# Minibinder variants against putative pterin-4-alpha-carbinolamine dehydratase

The target is putative pterin-4-alpha-carbinolamine dehydratase.

Target sequence: MPFGRGKHNYLNDVLTLLPGWTREGEGIRRTLPIDDSQHAALTERVKVVADALHLRPEINRRADQTEIRVGHETVPLTEGEVLLAARIEDAYRAVTEP

Starting binder sequence: SEKLVKKKFDKVEKAVEKDENFDANYIKKLIEKQLKKVGTKLEAIDFLGQVVKYLKELKKETDDKKLKKFAQEVIDFTEKELRKVLKPP

Backbone model:
Amino acid sequence: MPFGRGKHNYLNDVLTLLPGWTREGEGIRRTLPIDDSQHAALTERVKVVADALHLRPEINRRADQTEIRVGHETVPLTEGEVLLAARIEDAYRAVTEP
Amino acid sequence: SEKLVKKKFDKVEKAVEKDENFDANYIKKLIEKQLKKVGTKLEAIDFLGQVVKYLKELKKETDDKKLKKFAQEVIDFTEKELRKVLKPP
């Protein structure tokens, strides 16, 4: 029975190129120290790129941090989800750089 | 598709296994050739990710310093290609 357990996930090697993203179960998570205005701007940009990739990331605001989850705890990560994480990094850069 | 990517990856793996001279430039050119034959960013990520994984395992499993150096050189090239694929248009 193929459970995926004990098999090397090659996407982990791709994720090393996206510092700040960490595994949470089979999914990935990013925590960003941004203010409310940046959170709102980031959320709008992430919504656009996620829709284009047909993905539904989870975005939560907690105090002065924004938490973004991509993928699911029990479903293997996909190339599309890794690409979404890369696009979220682009969006983060866009809302935090002058 | 998964089958297309596997065929392209298999060509790279076989070339590395047969490469007695540890010719990094030959392997880099082969990776570029196979990369041109995949049609989508998702396939490119899949292909390049498999190459990086294979080379990191090869580097880890060998005691041969020349093979480690060869593997690292091709890893660096492959991660450079991955960064290009991950960048926005």

All structures and outcomes here are computed predictions, and none has been confirmed by experiment.

## Binder helices 3 and 4 against the target's leucines

Q: The starting design is the current lead. What happens when it takes the mutations Ile45Leu in helix 3 and Glu79Pro in helix 4?

A: Predicted binding is sharply reduced. In the lead, binder Ile45 rests against target Glu79 and Leu83, and the binder's own Glu79 lies against target Leu17. The variant cannot be placed reliably on the target, so its contacts are unknown. Proline lacks the backbone NH that a helix uses for hydrogen bonding and may distort helix 4, but either mutation could be responsible.

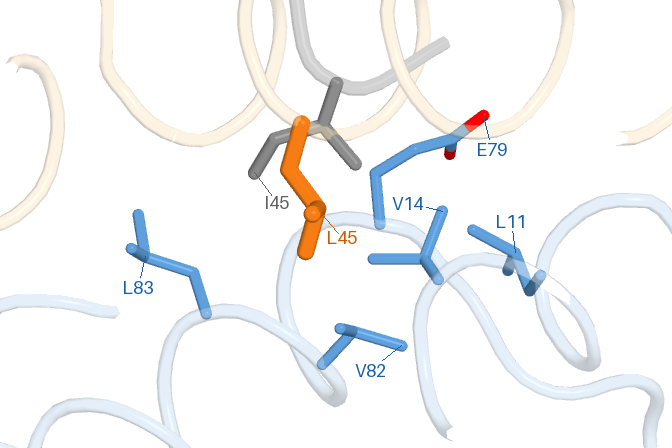
Ile45Leu overlaid on the earlier pose near target Val14, Glu79 and Leu83, with the old side chain gray, the new one orange and target residues blue. Each close-up shows one of several predicted models, with close polar atoms joined by dashes; a bond that most other predictions lack is treated as absent in the text.

Q: How does the binder respond to Leu82Tyr in helix 4?

A: It becomes a much poorer predicted binder. Leu82 nestles against target Val14 and Leu17, whereas the tyrosine variant has no dependable modelled placement. A larger ring with a polar hydroxyl probably fits badly against these aliphatic side chains.

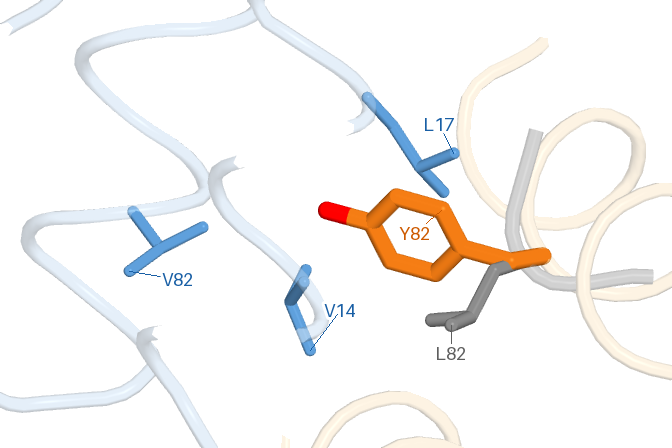
Leu82Tyr overlaid on the earlier pose, with target Val14, Leu17 and Val82.

## Target Tyr10 and Asp13, and binder helix 1

Q: What does Lys53His in binder helix 3 do?

A: The modelled interface improves greatly, and this variant becomes the current lead. Histidine keeps the contact that lysine makes with target Tyr10 and adds a hydrogen bond to target Asp13, although binder Val52 loosens its contact with that aspartate. The gain plausibly comes from one compact side chain serving both an aromatic and an acidic neighbour.

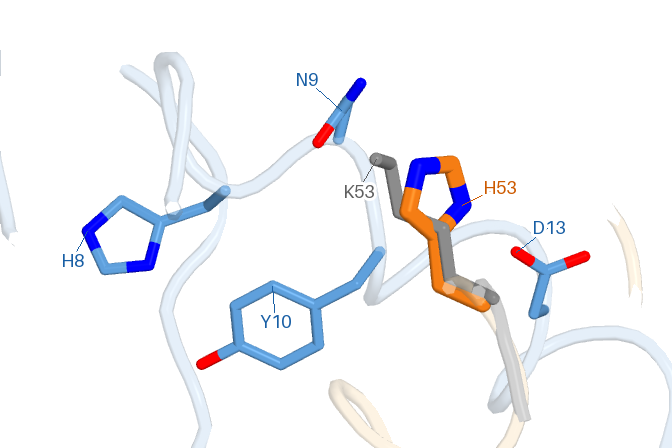
Lys53His with target His8, Asn9, Tyr10 and Asp13.

Q: What is the effect of Lys6Asn in binder helix 1?

A: Predicted binding is essentially unchanged, and the lead keeps Lys6. Neither side chain holds a steady contact with the target in this comparison, which may be why removing the charge matters little.

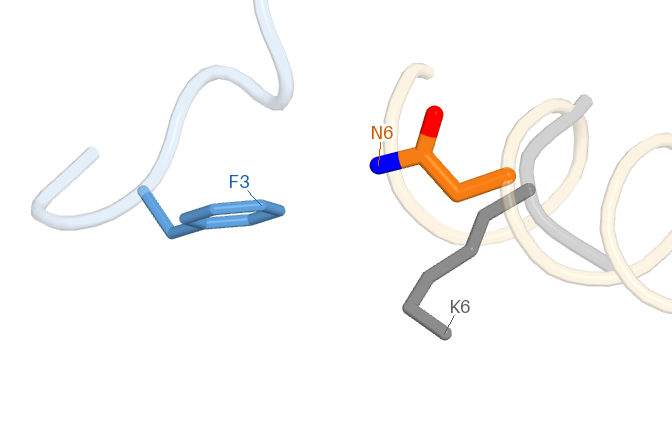
Lys6Asn with target Phe3.

Q: How does a variant with Gln50Tyr and His53Tyr, both in helix 3, compare with the lead?

A: It is expected to be a weaker binder. Tyr50 leans on target Tyr10, as Gln50 does. Tyr53 touches target Asn9 and Tyr10 but gives up histidine's hydrogen bond to Asp13, and binder Leu86 loses contact with target Leu17. The missing hydrogen bond is a reasonable suspect, though the two mutations are not tested apart.

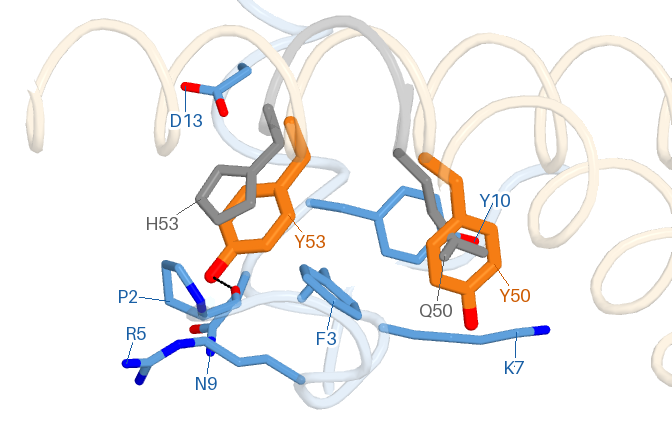
His53Tyr and Gln50Tyr with target residues including Phe3, Asn9, Tyr10 and Asp13.

## Along binder helix 3

Q: What follows from pairing Leu42Met in binder helix 3 with Glu79Asp in helix 4?

A: The modelled interface deteriorates severely. Leu42 sits against target Glu79 and Leu83, whereas Met42 meets target Glu79 and Gly80. Binder Asp79 still reaches target Leu17, and binder Ile45 gains a contact with target Val14. Losing the hydrophobic pairing with Leu83 may be costly, and aspartate favors helices less than glutamate does, so either mutation could contribute.

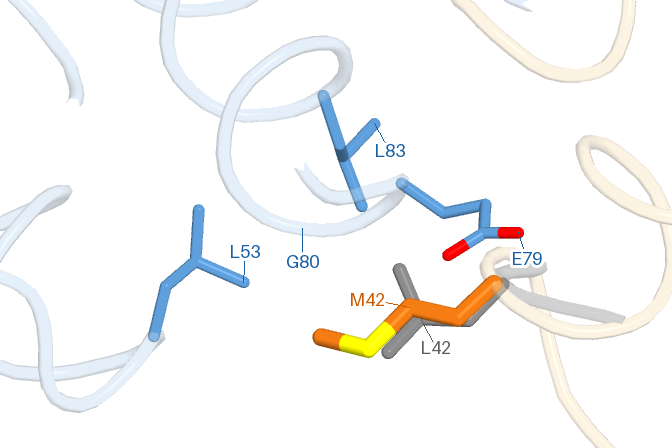
Leu42Met with target Leu53, Glu79, Gly80 and Leu83.

Q: How does Lys41Trp, in the same binder helix as Leu42, fare?

A: The variant is expected to be a far weaker binder. Lys41 lies against target Leu83, with its positive charge near that of target Arg87. Tryptophan removes this potential repulsion but only grazes both residues. The flexible hydrocarbon stem of lysine probably fits against Leu83 in a way the rigid ring cannot.

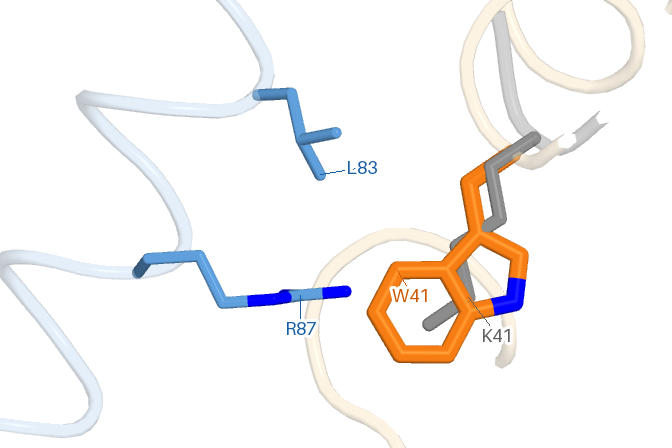
Lys41Trp with target Leu83 and Arg87.

Q: What does the binder mutation His53Ala do?

A: Predicted binding is greatly reduced. Alanine loses both the Tyr10 contact and the Asp13 hydrogen bond on the target, and merely brushes target His8. The binder shifts, and a new salt bridge from its Glu13 to target Arg5 does not make up the loss. This suggests that position 53 helps hold the binder in place.

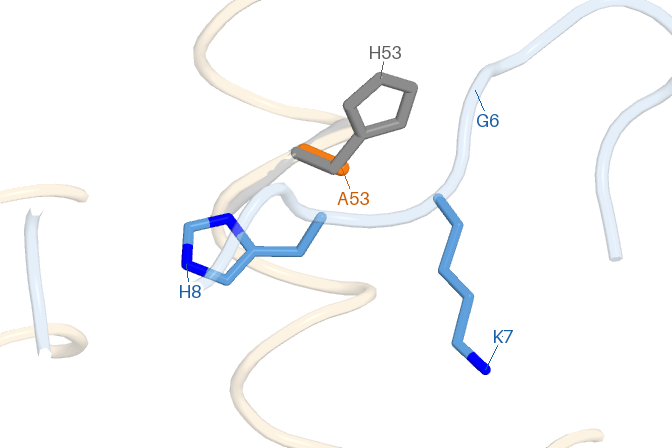
His53Ala with target Gly6, Lys7 and His8, the old binder overlaid on the new pose.

## Binder helix 4, the tail and position 52

Q: What happens with Glu79Gln alone in binder helix 4?

A: The result is a poorer predicted binder. Glutamate lies against target Leu17, while glutamine only skims target Thr16 and Leu17. Elsewhere, binder Val52 regains its contact with target Asp13. Looser packing at Leu17 may account for the decline, though the contacts do not show why such similarly sized side chains sit differently.

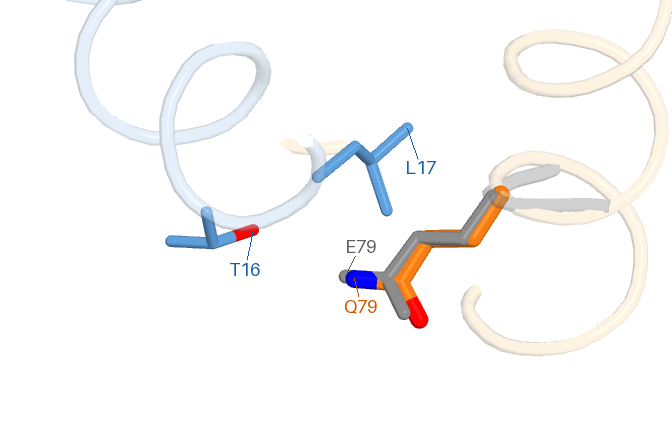
Binder Glu79Gln with target Thr16 and Leu17.

Q: How does Pro88Gly in the binder's C-terminal tail affect the design?

A: The modelled interface holds about level, and the lead retains Pro88. Proline rests against target Asp90, whereas glycine makes a backbone hydrogen bond to it. One interaction may roughly replace the other.

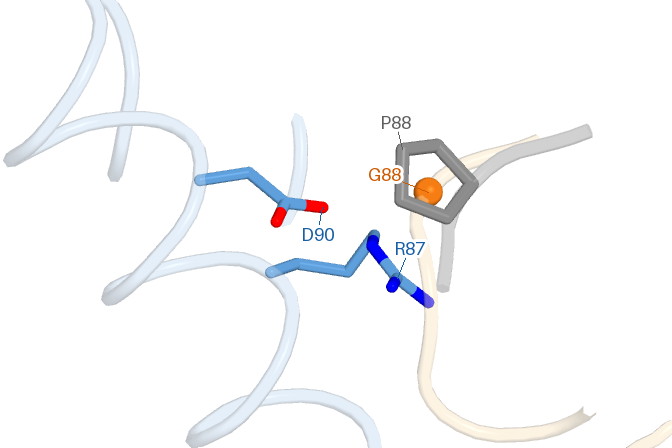
Pro88Gly with target Arg87 and Asp90.

Q: What comes of combining Val52Leu in binder helix 3 with Lys87Ser in the tail?

A: Predicted binding is improved, and both mutations join His53 in the current lead. Val52 hardly reaches target Asp13, but the longer leucine settles against it. Binder Lys87 makes only glancing contact with target Arg87, while Ser87 forms a backbone hydrogen bond to it and brings no positive charge. Closer packing and a better-seated tail could each help, and this variant cannot separate them.

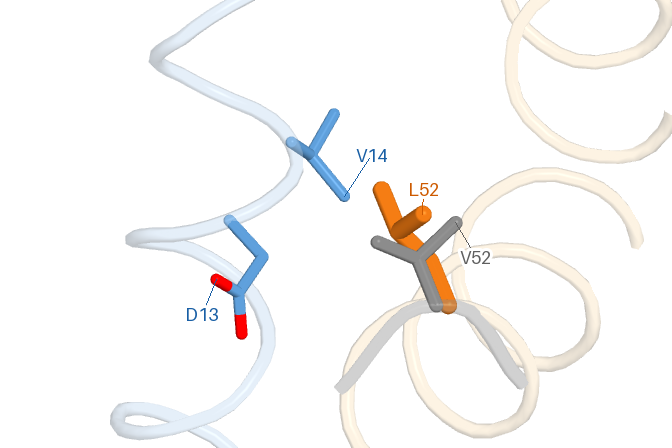
Val52Leu with target Asp13 and Val14.

## Binder helix 1 and the contact faces of helices 3 and 4

Q: What does Glu13Gly in binder helix 1 do to this lead?

A: Predicted binding stays about the same, and the mutation is not kept. Neither glutamate nor glycine engages the target steadily here, so there appears to be little to lose.

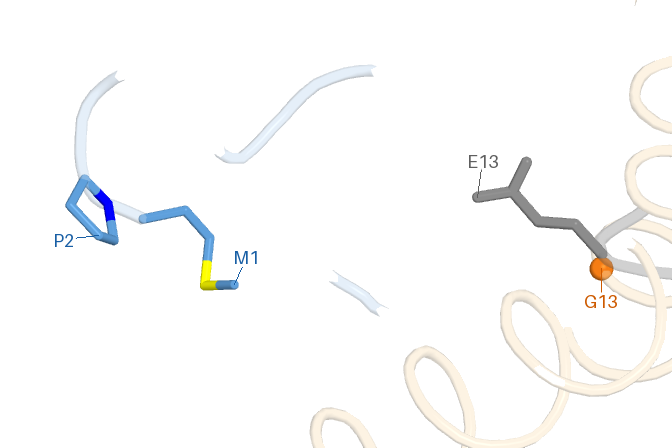
Binder Glu13Gly with target Met1 and Pro2.

Q: What if the binder takes Glu13Gln together with Leu86Val in helix 4?

A: The modelled interface deteriorates markedly. Position 13 has no lasting target contact before or after. Val86 preserves leucine's contact with target Ala86 and its backbone hydrogen bond to target Arg87, but no longer reaches target Leu17. Binder Arg83 loses Leu17 too. The shorter, beta-branched valine, which also suits helices less well, is the likelier cause, although it is not tested alone.

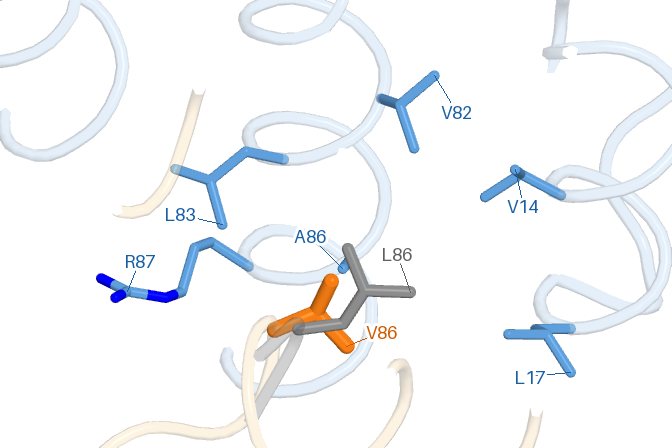
Leu86Val with target residues including Leu17, Leu83, Ala86 and Arg87.

Q: How does His53Thr in binder helix 3 compare with the lead?

A: Predicted binding is about unchanged, so His53 stays. Threonine likewise touches target Tyr10 and hydrogen bonds to target Asp13, and binder Asp46 gains packing against Tyr10. Histidine and threonine both provide this pair of contacts, while lysine, tyrosine and alanine lack the hydrogen bond. The pair therefore seems to matter more than having a ring.

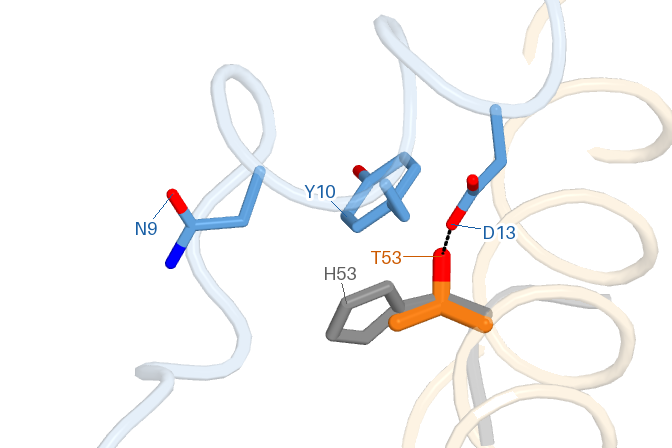
His53Thr with target Asn9, Tyr10 and Asp13.

Q: What does reversing a charge in binder helix 1, with Glu13Lys, do?

A: The variant is expected to bind about as well as the lead, which keeps Glu13. Neither residue has a persistent target contact. A salt bridge between binder Glu2 and target Lys7 disappears, suggesting that this pairing contributes little.

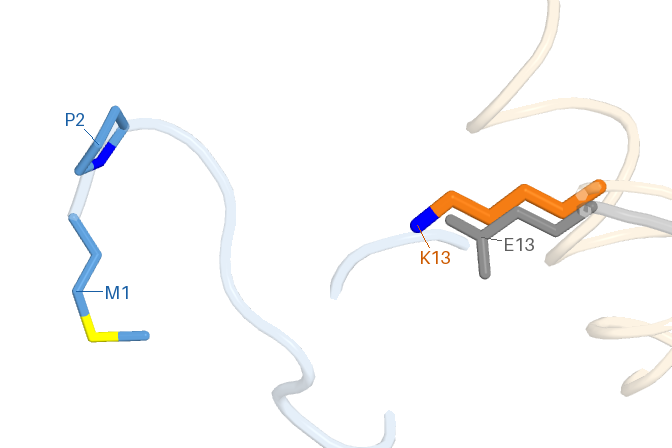
Binder Glu13Lys with target Met1 and Pro2.

Q: What is the effect of Asp46Ser in binder helix 3?

A: The variant is expected to be a stronger binder and becomes the current lead. Asp46 hydrogen bonds to target Tyr10 but sits against target Glu79, bringing two negative charges together. Serine keeps both contacts and adds a hydrogen bond to that glutamate. Its neutral hydroxyl probably turns a repulsion into an attraction.

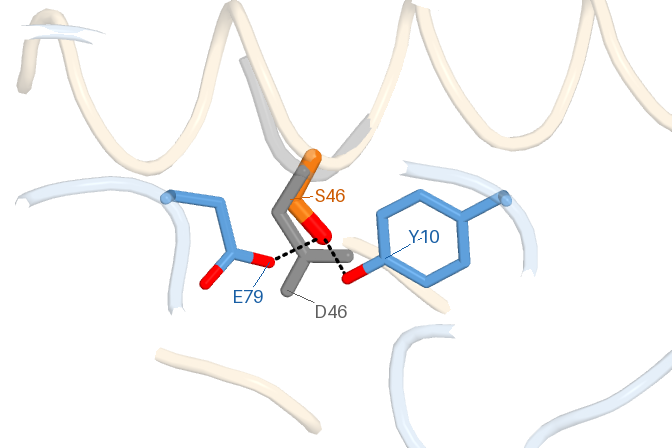
Asp46Ser with target Tyr10 and Glu79.

## The whole interface

The best design overall carries Asp46Ser, Val52Leu, Lys53His and Lys87Ser, and is a far better predicted binder than the starting design.

Final binder sequence: SEKLVKKKFDKVEKAVEKDENFDANYIKKLIEKQLKKVGTKLEAISFLGQVLHYLKELKKETDDKKLKKFAQEVIDFTEKELRKVLSPP

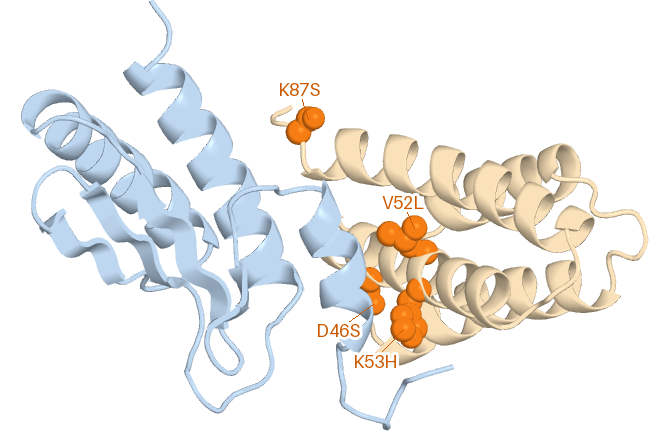
The final complex, with the target pale blue, the binder pale orange and the side chains that differ from the start as orange spheres.

The predictions favor a binder that meets target Tyr10, Asp13 and Glu79 with compact hydrogen-bonding side chains on helix 3. Binder position 53 does best with histidine or threonine, which touch Tyr10 while bonding to Asp13, and poorly with alanine. Position 46 prefers neutral serine to aspartate. Leucine at 52 and serine at 87 are favored as a pair.

Against target Val14, Leu17, Leu83 and Ala86, the predictions favor keeping the binder's aliphatic Leu42, Ile45, Leu82 and Leu86, together with the long side chains of Lys41 and Glu79. Single mutations argue against tryptophan at 41, tyrosine at 82 and glutamine at 79. The case against changing 42, 45 or 86, or placing proline or aspartate at 79, rests on paired mutations and is less certain. Binder positions 6, 13 and 88 tolerate the single mutations tried, with no predicted gain.